Designing a minibinder for a ClbS/DfsB family protein

The target is a ClbS/DfsB family four-helix bundle protein from a Chloroflexota bacterium.

Target sequence: MDERRMTSQEVSEAVTRERGRLMGAIRALGDRASTVRVTDEGWTAKDVLAHCIHWVGQIAWGMGARMEQPAWVAGVEGRPSADDWNARVVEHYRLASLEQVIKDFDRAADALAQETRARSDEQINATDAIPWGGNRPLWQQIGAETFDHWPEHTAAIEQAAARDR

Starting binder sequence: MTADEVFDKLQEKVYEKLGDVKASELNIKYKLDLAYLELSEQEEYEEEEAERIVEKRASKIAAFLKRLAE

Modelled complex:
């Protein structure tokens, strides 16, 4: 039996831990989060945080969180890639303050954390929990947008902060 | 079957399961786009696998869209 399982508590703890590390890196930059370039594509730390809103939000919404259709998904033609979605959410927040991006990220992350805590161990390992998701355990789908995704962003932000000092 | 062929069947089945339910085209498209992104992680599907995926995902997506339309 090669299937990996996680408990609901382990998932919640991993999400909480990596959220704290990401937001710690953002707070360490402070106002510079809106100007310091973090990726080769030229995204700022604010841009990195903004794109997380999209991916965290869609998982939370699929788990049953009370959310609305994101504004940045309107007008998309064809079958968008992940890069297309990322570009659209980053553009949506281009003129928003860092404080607004943090507020919206916290709303999505809080919703995800609440839905995660509400799950039993059986539910967090179920493979049919997200209506549009694949046949993967729910914990993997959560992880892909959080504790298996955020650490590379945290590291990139920390490296950018060090270079900018 | 290719991921695109599976997705075409999924889209058709979602609309079939929605029937007369009035869900906005924007809500329908976004959920289908998210489903397509997931399907595209695998290039080829066996026919039996594709049939199971289409039925399962279409039922879940249609149910979700129906709740949004309420």
């Amino acid at each position: 039996m090669d299937e990996r399982r996680m408990t609901s508590q382990e998932v919640s703890e991993a999400v909480t831990r990596e959220r704290g590390r990401l937001m710690g890196a953002i707070r360490a930059l402070g106002d510079r989060a809106s100007t310091v370039r973090v990726t080769d594509e030229g995204w700022t730390a604010k841009d990195v945080l903004a794109h997380c809103i999209h991916w965290v939000g869609q998982i939370a919404w699929g788990m049953g969180a009370r959310m609305e259709q994101p504004a940045w998904v309107a007008g998309v033609e064809g079958r968008p890639s992940a890069d297309d979605w990322n570009a659209r959410v980053v553009e949506h927040y281009r003129l928003a303050s860092l404080e607004q991006v943090i507020k919206d990220f916290d709303r999505a992350a809080d919703a995800l954390a609440q839905e995660t805590r509400a799950r039993s161990d059986e539910q967090i390992n179920a493979t049919d929990a997200i209506p549009w998701g694949g046949n993967r355990p729910l914990w993997q789908q959560i992880g892909a947008e959080t504790f298996d995704h955020w650490p590379e962003h945290t590291a990139a932000i920390e490296q950018a902060a060090a270079r900018d000092r | 079957m290719t991921a695109d062929e599976v997705f075409d069947k999924l889209q058709e089945k979602v609309y079939e399961k929605l029937g007369d339910v009035k869900a906005s085209e924007l809500n329908i498209k976004y959920k289908l786009d998210l489903a397509y992104l997931e399907l595209s992680e695998q290039e080829e599907y066996e026919e039996e696998e594709a049939e199971r995926i289409v039925e399962k995902r279409a039922s879940k997506i249609a149910a979700f869209l129906k709740r949004l339309a309420e």

All structures and binding effects here are computed, and only experiments could confirm them.

1. The binder's Phe64 and Leu68, in helix 3, both lie against the target's Trp61, and Phe64 also meets Pro131 and Trp132. What happens with Phe64→Gln and Leu68→Lys? Predicted affinity falls, so the starting design remains the parent, the best design so far. Gln64 hydrogen-bonds to the Trp61 backbone but leaves Pro131 and Trp132, while Lys68 only grazes the target. Polar side chains probably cover these rings poorly.

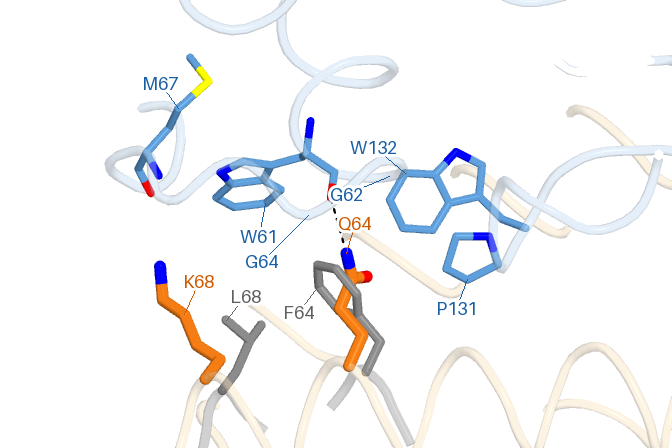
Phe64→Gln and Leu68→Lys near the target's Trp61, Pro131 and Trp132, with old side chains gray, new ones orange and target residues blue. Each close-up shows one of several predicted models, with close polar atoms joined by dashes; the text follows the consensus of the predictions, so the two can differ.

2. In binder helix 2, Asn27 brushes the target's Trp61 and Gln69, while Lys29 touches Val76 and hydrogen-bonds to the Gly78 backbone. How does a mutant with Asn27→His and Lys29→Arg fare? It shows a predicted loss and is dropped. His27 settles against Gln69, but Arg29 finds no lasting partner, suggesting that positive charge alone cannot replace the lysine's fit.

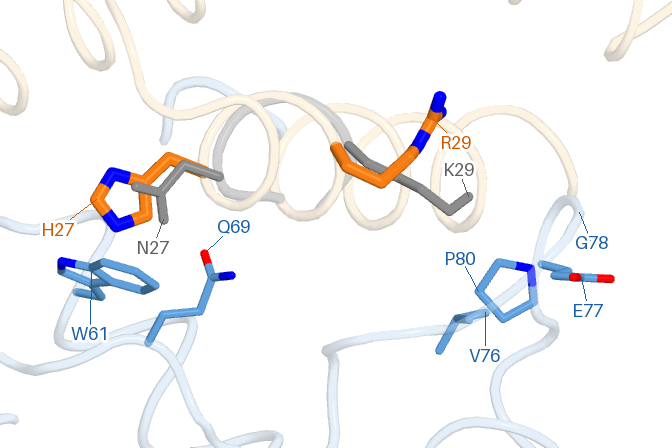
Asn27→His and Lys29→Arg with the target's Gln69, Val76 and Gly78.

3. Binder Tyr30, in helix 2, nestles among the target's His54, Trp61, Gln69, Pro70, Val73 and Trp85. Glu38, further along, touches Gly133, bonds to the Gly134 backbone and forms a salt bridge with Arg136. What do Tyr30→His and Glu38→Ser do? They are predicted to diminish binding sharply, and the parent stands. His30 loses His54, Gln69 and Pro70, while Ser38 keeps the backbone bond without the salt bridge. Either shortfall could be responsible.

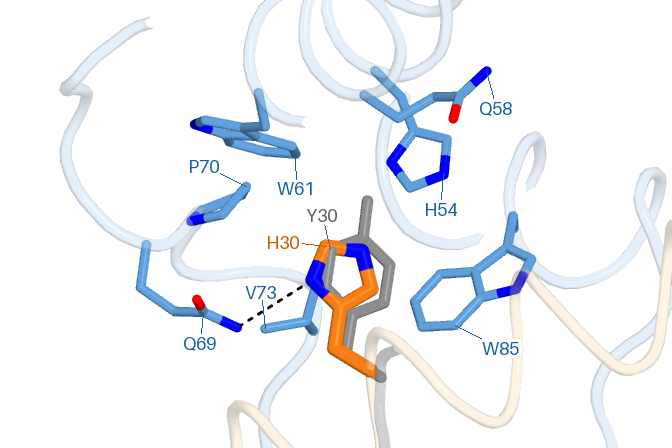
Tyr30→His among the target's His54, Trp61, Val73 and Trp85.

4. In binder helix 1, Phe7 rests on the target's Arg79 and Gln11 has no regular partner; in helix 2, Asn27 skims Trp61 and Gln69. What follows from Phe7→Gln, Gln11→Glu and Asn27→Asp? Predicted affinity rises, and this mutant becomes the parent. Gln7 still lies along Arg79, Glu11 joins the binder's Asp4 and Asp8 in salt-bridging it, and Asp27 only brushes Gln69. The added charge pairing is a plausible cause, though no swap is tested alone.

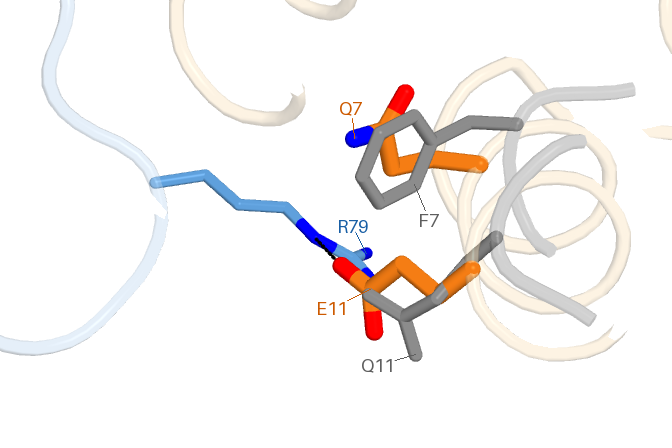
Phe7→Gln and Gln11→Glu beside the target's Arg79.

5. Binder Leu34, in helix 2, sits against the target's Gln58 and Trp132. What is the effect of Leu34→Gln? The swap is computed to be unfavorable, so leucine stays. Gln34 gains a hydrogen bond to Gln58, but the binder's Ala35 and Ile61 lose touch with Trp132. The bond apparently does not repay weaker nonpolar packing around the tryptophan.

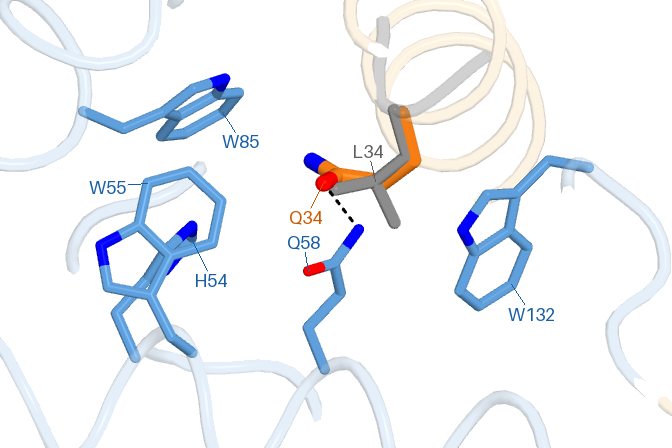
Leu34→Gln with the target's Gln58 and Trp132.

6. How does Leu34→Ile fare at the same binder position, against the target's Gln58 and Trp132? It is expected to reduce affinity and is set aside. Ile34 keeps both partners, but binder Phe64 loses Trp132 and Lys60 loosens against the target's Asp128. Shape seems to matter as well as hydrophobicity, since isoleucine branches closer to the backbone.

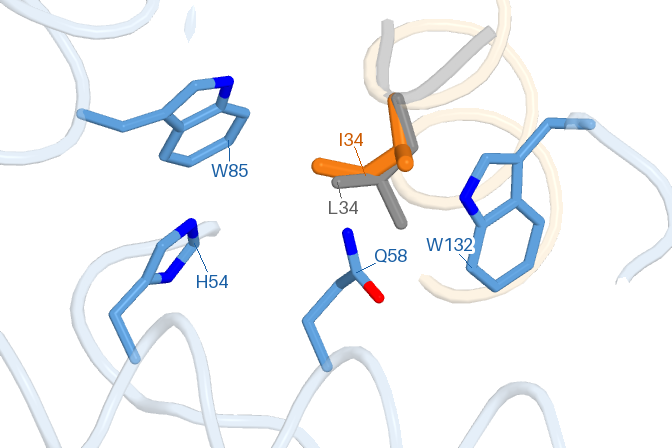
Leu34→Ile with the target's Gln58 and Trp132.

7. In binder helix 2, Leu26 touches the target's Gln69, and Leu37 meets Trp55, Ser81, Ala82 and Trp85. What comes of Leu26→Val and Leu37→Val? The pair is predicted to boost binding, making a new parent. Val26 only grazes Gln69 and Val73, and Val37 keeps just Trp55 and Ala82. These reduced contacts do not explain the gain.

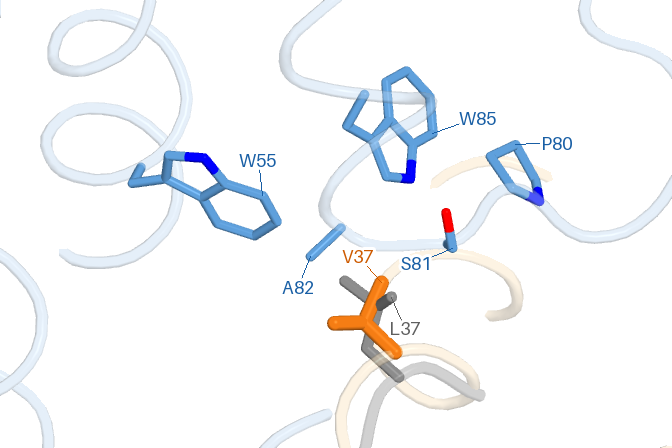
Leu37→Val near the target's Trp55, Ala82 and Trp85.

8. Binder Lys29 touches the target's Val76 and bonds to the Gly78 backbone, while Leu34 meets Gln58 and Trp132. What if Lys29→Phe and Leu34→His put rings at both helix 2 sites? Predicted affinity falls steeply, and neither swap is kept. Phe29 lies on Val76 and Glu77 but cannot bond to Gly78. His34 reaches Trp55 and hydrogen-bonds to Trp132, yet binder Ala35 and Val37 lose their tryptophan contacts. The rings may crowd their neighbors out of place.

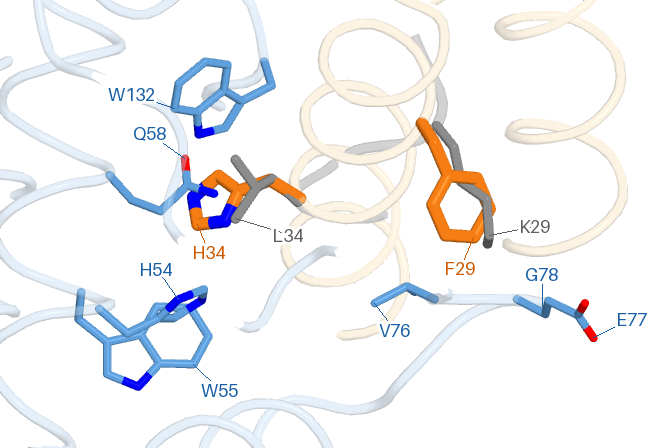
Lys29→Phe and Leu34→His near the target's Trp55, Val76, Glu77 and Trp132.

9. Binder Glu38, in helix 2, bonds to the target's Gly134 backbone and pairs with Arg136. What does Glu38→Thr do? The result is a predicted loss, so glutamate remains. Thr38 makes only glancing contact with Gly134. Like the serine tried earlier, it probably lacks the length and charge to engage Arg136.

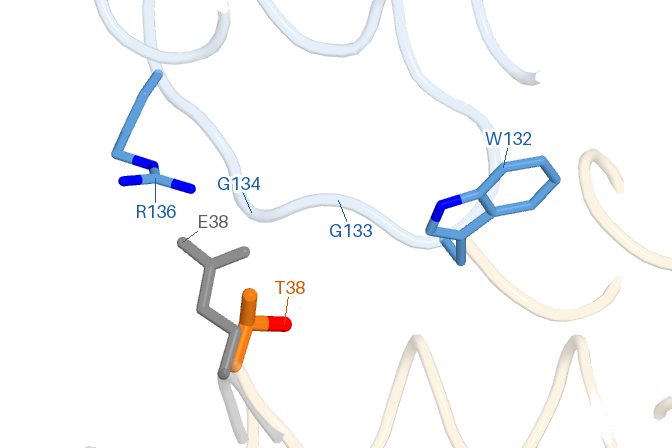
Glu38→Thr beside the target's Gly134 and Arg136.

10. Binder Asp8, in helix 1, forms a salt bridge with the target's Arg79, and Leu34 adjoins Gln58 and Trp132. How do Asp8→Glu and Leu34→Gln fare together? They are computed to be strongly unfavorable, leaving the parent in place. Glu8 loses the salt bridge, and Gln34 keeps leucine's partners without a hydrogen bond. Gln34 alone carried a predicted cost in an earlier parent, and the longer acid may add to it by fitting Arg79 poorly.

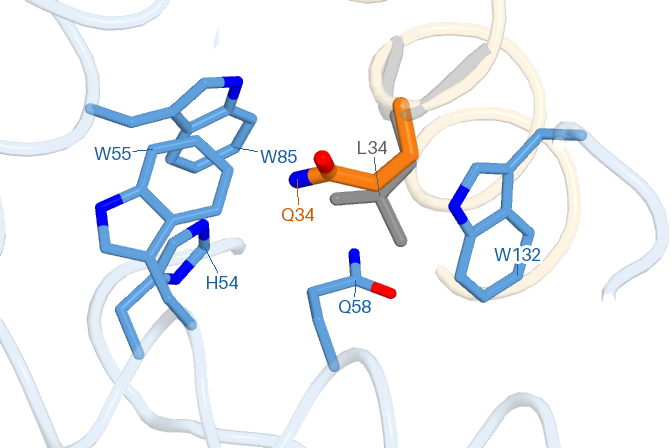
Leu34→Gln near the target's Trp55, Gln58 and Trp132.

11. What happens when Lys29→Leu alone replaces the helix 2 lysine that touches the target's Val76 and bonds to Gly78? Affinity is expected to drop greatly, and the mutant is discarded. Leu29 has no consistent contact, and binder Tyr30 loses a hydrogen bond to the target's His54. Arginine, phenylalanine and leucine all miss the Gly78 bond, suggesting that lysine's flexible chain and amine anchor this loop.

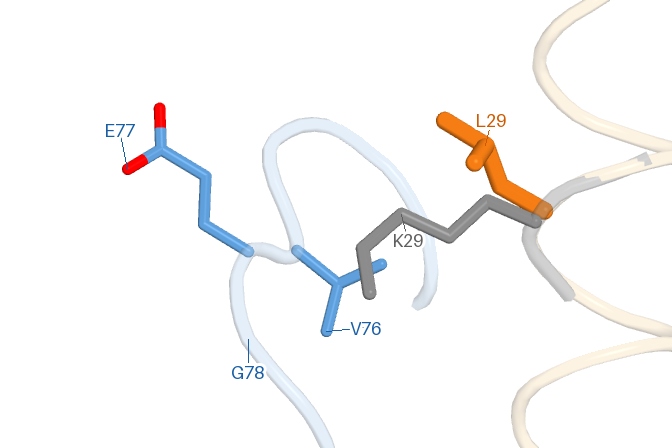
Lys29→Leu beside the target's Val76, Glu77 and Gly78.

12. Binder Lys31, in helix 2, lies against the target's Trp61 and Trp132. What is the outcome of Lys31→Ala? It is expected to enhance affinity, and the mutant takes over as parent. Ala31 retains Trp132, while binder Asp27 and Leu34 now reach Trp61 and Phe64 reaches Gly62. Removing a long, charged side chain probably lets its neighbors settle closer.

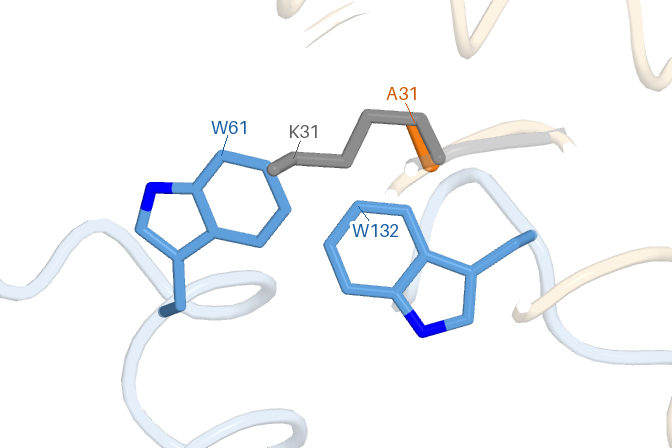
Lys31→Ala with the target's Trp61 and Trp132.

13. Binder Leu68, near the end of helix 3, touches the target's Trp61. What does Leu68→Ala change? Predicted affinity is essentially unchanged, and the parent is retained. Ala68 has no lasting contact, so the leucine likely adds little to a tryptophan that other binder residues already cover.

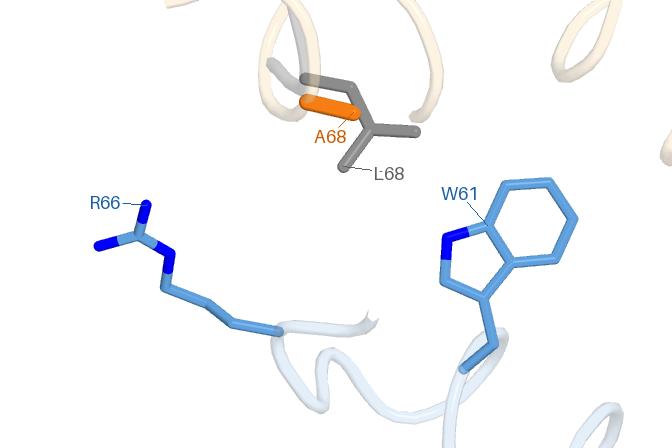
Leu68→Ala near the target's Trp61 and Arg66.

14. In binder helix 2, Ala35 touches the target's Trp132 and Val37 meets Trp55 and Ala82; in helix 3, Phe64 spans Trp61, Gly62, Pro131 and Trp132. What results from Ala35→Phe, Val37→Ser and Phe64→Glu? The mutant suffers a large predicted loss and is dropped. Phe35 hardly reaches Trp132, Ser37 leaves its nonpolar partners, and Glu64 gives up Trp61 and Gly62. Lost hydrophobic packing is a likely cause, but each swap's share is unknown.

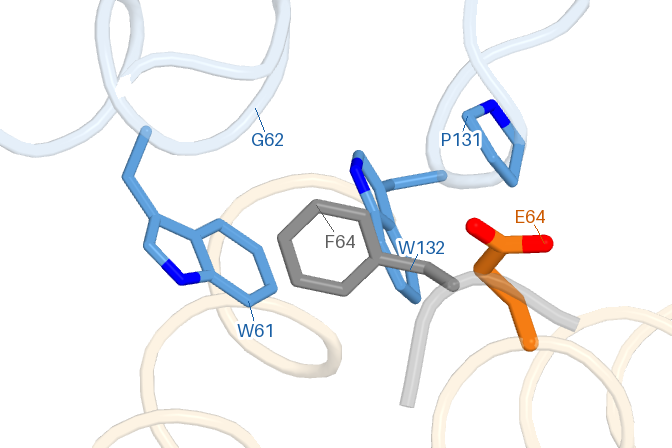
Phe64→Glu among the target's Trp61, Gly62, Pro131 and Trp132.

15. Binder Asp8 pairs with the target's Arg79, Tyr30 bonds to His54 amid Trp61, Gln69, Val73 and Trp85, and Arg57 in helix 3 lies on Trp132 and bonds to the Gly133 backbone. How do Asp8→Glu, Tyr30→Val and Arg57→Tyr compare with the parent? They are predicted to diminish binding and are not carried forward. Tyr57 preserves the backbone bond, but Val30 misses His54 and Trp85, and both Glu8 and binder Asp4 lose their salt bridges to Arg79. The underfilled pocket and weakened charge pairing may both contribute.

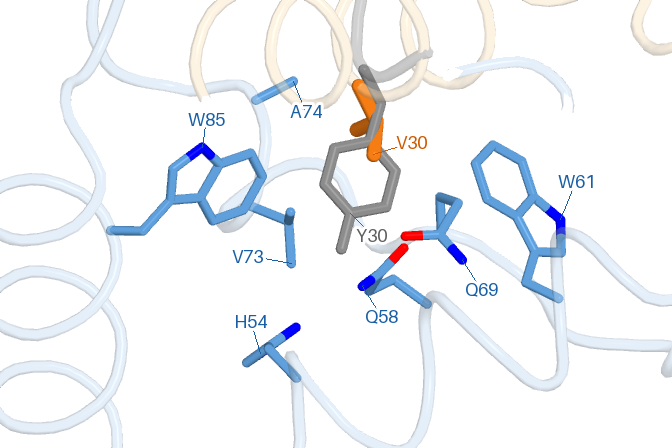
Tyr30→Val among the target's His54, Trp61, Val73 and Trp85.

16. Binder Asp33, midway along helix 2, touches the target's Pro80 and Trp85, while Phe64 covers Trp61, Gly62, Pro131 and Trp132. What about Asp33→Pro with Phe64→Leu? Predicted affinity plunges, so the parent stays. Pro33 keeps only Trp85, Leu64 keeps only the tryptophans, and the hydrogen bonds from binder Lys29 and Tyr30 disappear. Proline may distort the helix, though the smaller side chain at 64 could also matter.

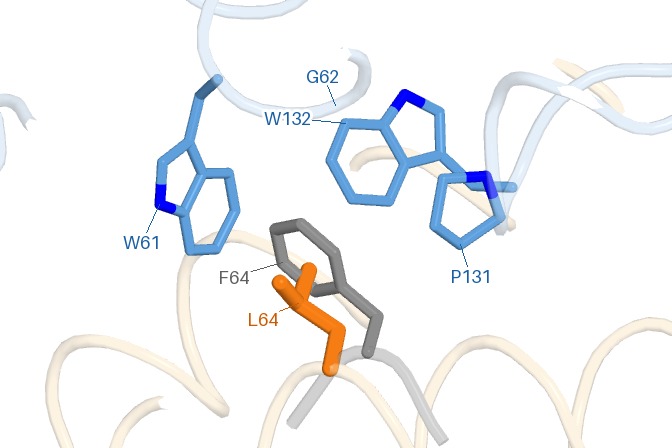
Phe64→Leu with the target's Trp61, Pro131 and Trp132.

17. In binder helix 3, Lys56 forms a salt bridge with the target's Asp128, and Arg57 contacts Trp132 and Gly133. What do Lys56→Thr and Arg57→Tyr bring? Predicted binding holds about level, and the parent is kept. Thr56 leaves the target, while Tyr57 keeps arginine's neighbors without the Gly133 backbone bond. Binder Lys60 shifts its hydrogen bond from Asp128 to Gly133, which may compensate.

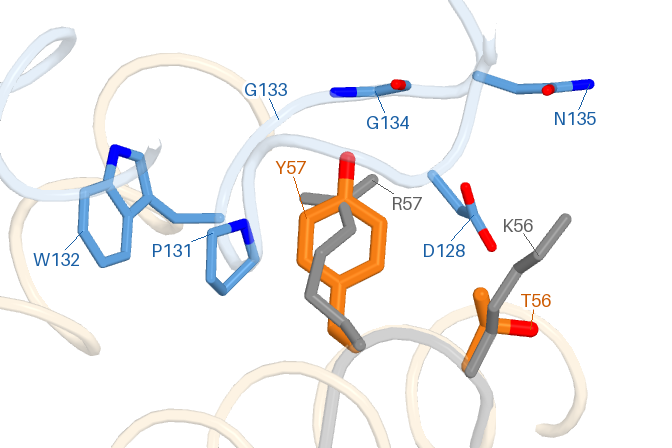
Lys56→Thr and Arg57→Tyr near the target's Asp128, Trp132 and Gly133.

The best design is mutant 12, which carries Phe7→Gln, Gln11→Glu, Leu26→Val, Asn27→Asp, Lys31→Ala and Leu37→Val. It shows a large predicted gain over the start, with a confidently modelled interface.

Final binder sequence: MTADEVQDKLEEKVYEKLGDVKASEVDIKYALDLAYVELSEQEEYEEEEAERIVEKRASKIAAFLKRLAE

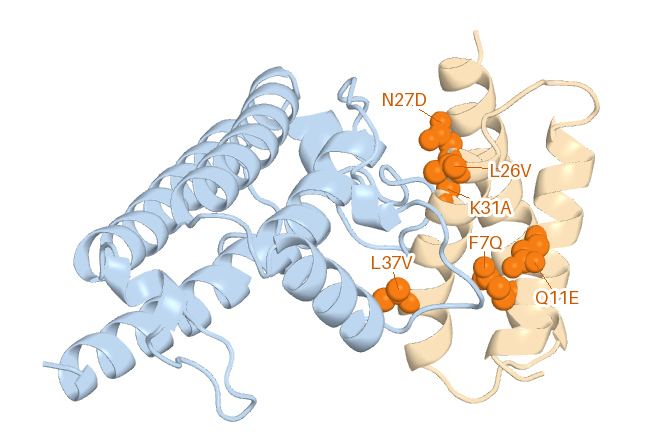
The final complex, with the target pale blue, the binder pale orange and side chains that differ from the start as orange spheres.

The predictions favor a binder that covers the target's Trp61, Pro131 and Trp132 with well-fitted nonpolar side chains: leucine at 34, phenylalanine at 64 and a small alanine at 31. Binder Tyr30 fills the pocket by the target's His54 and Trp85, and valine suffices at 37, against Trp55. Mutants that change Tyr30 or Phe64 all lose predicted affinity, although other swaps always accompany them.

Around this core, the predictions favor precise polar partners for the target's loops: binder Lys29 for the Gly78 backbone, Glu38 for Gly134 and Arg136, and Asp4, Asp8 and Glu11 for Arg79. Positions 56, 57 and 68 appear more tolerant. The swaps to avoid are those that replace Lys29 or Leu34, even with close relatives, or shorten Glu38, and probably those that put polar residues at 64 or proline within helix 2.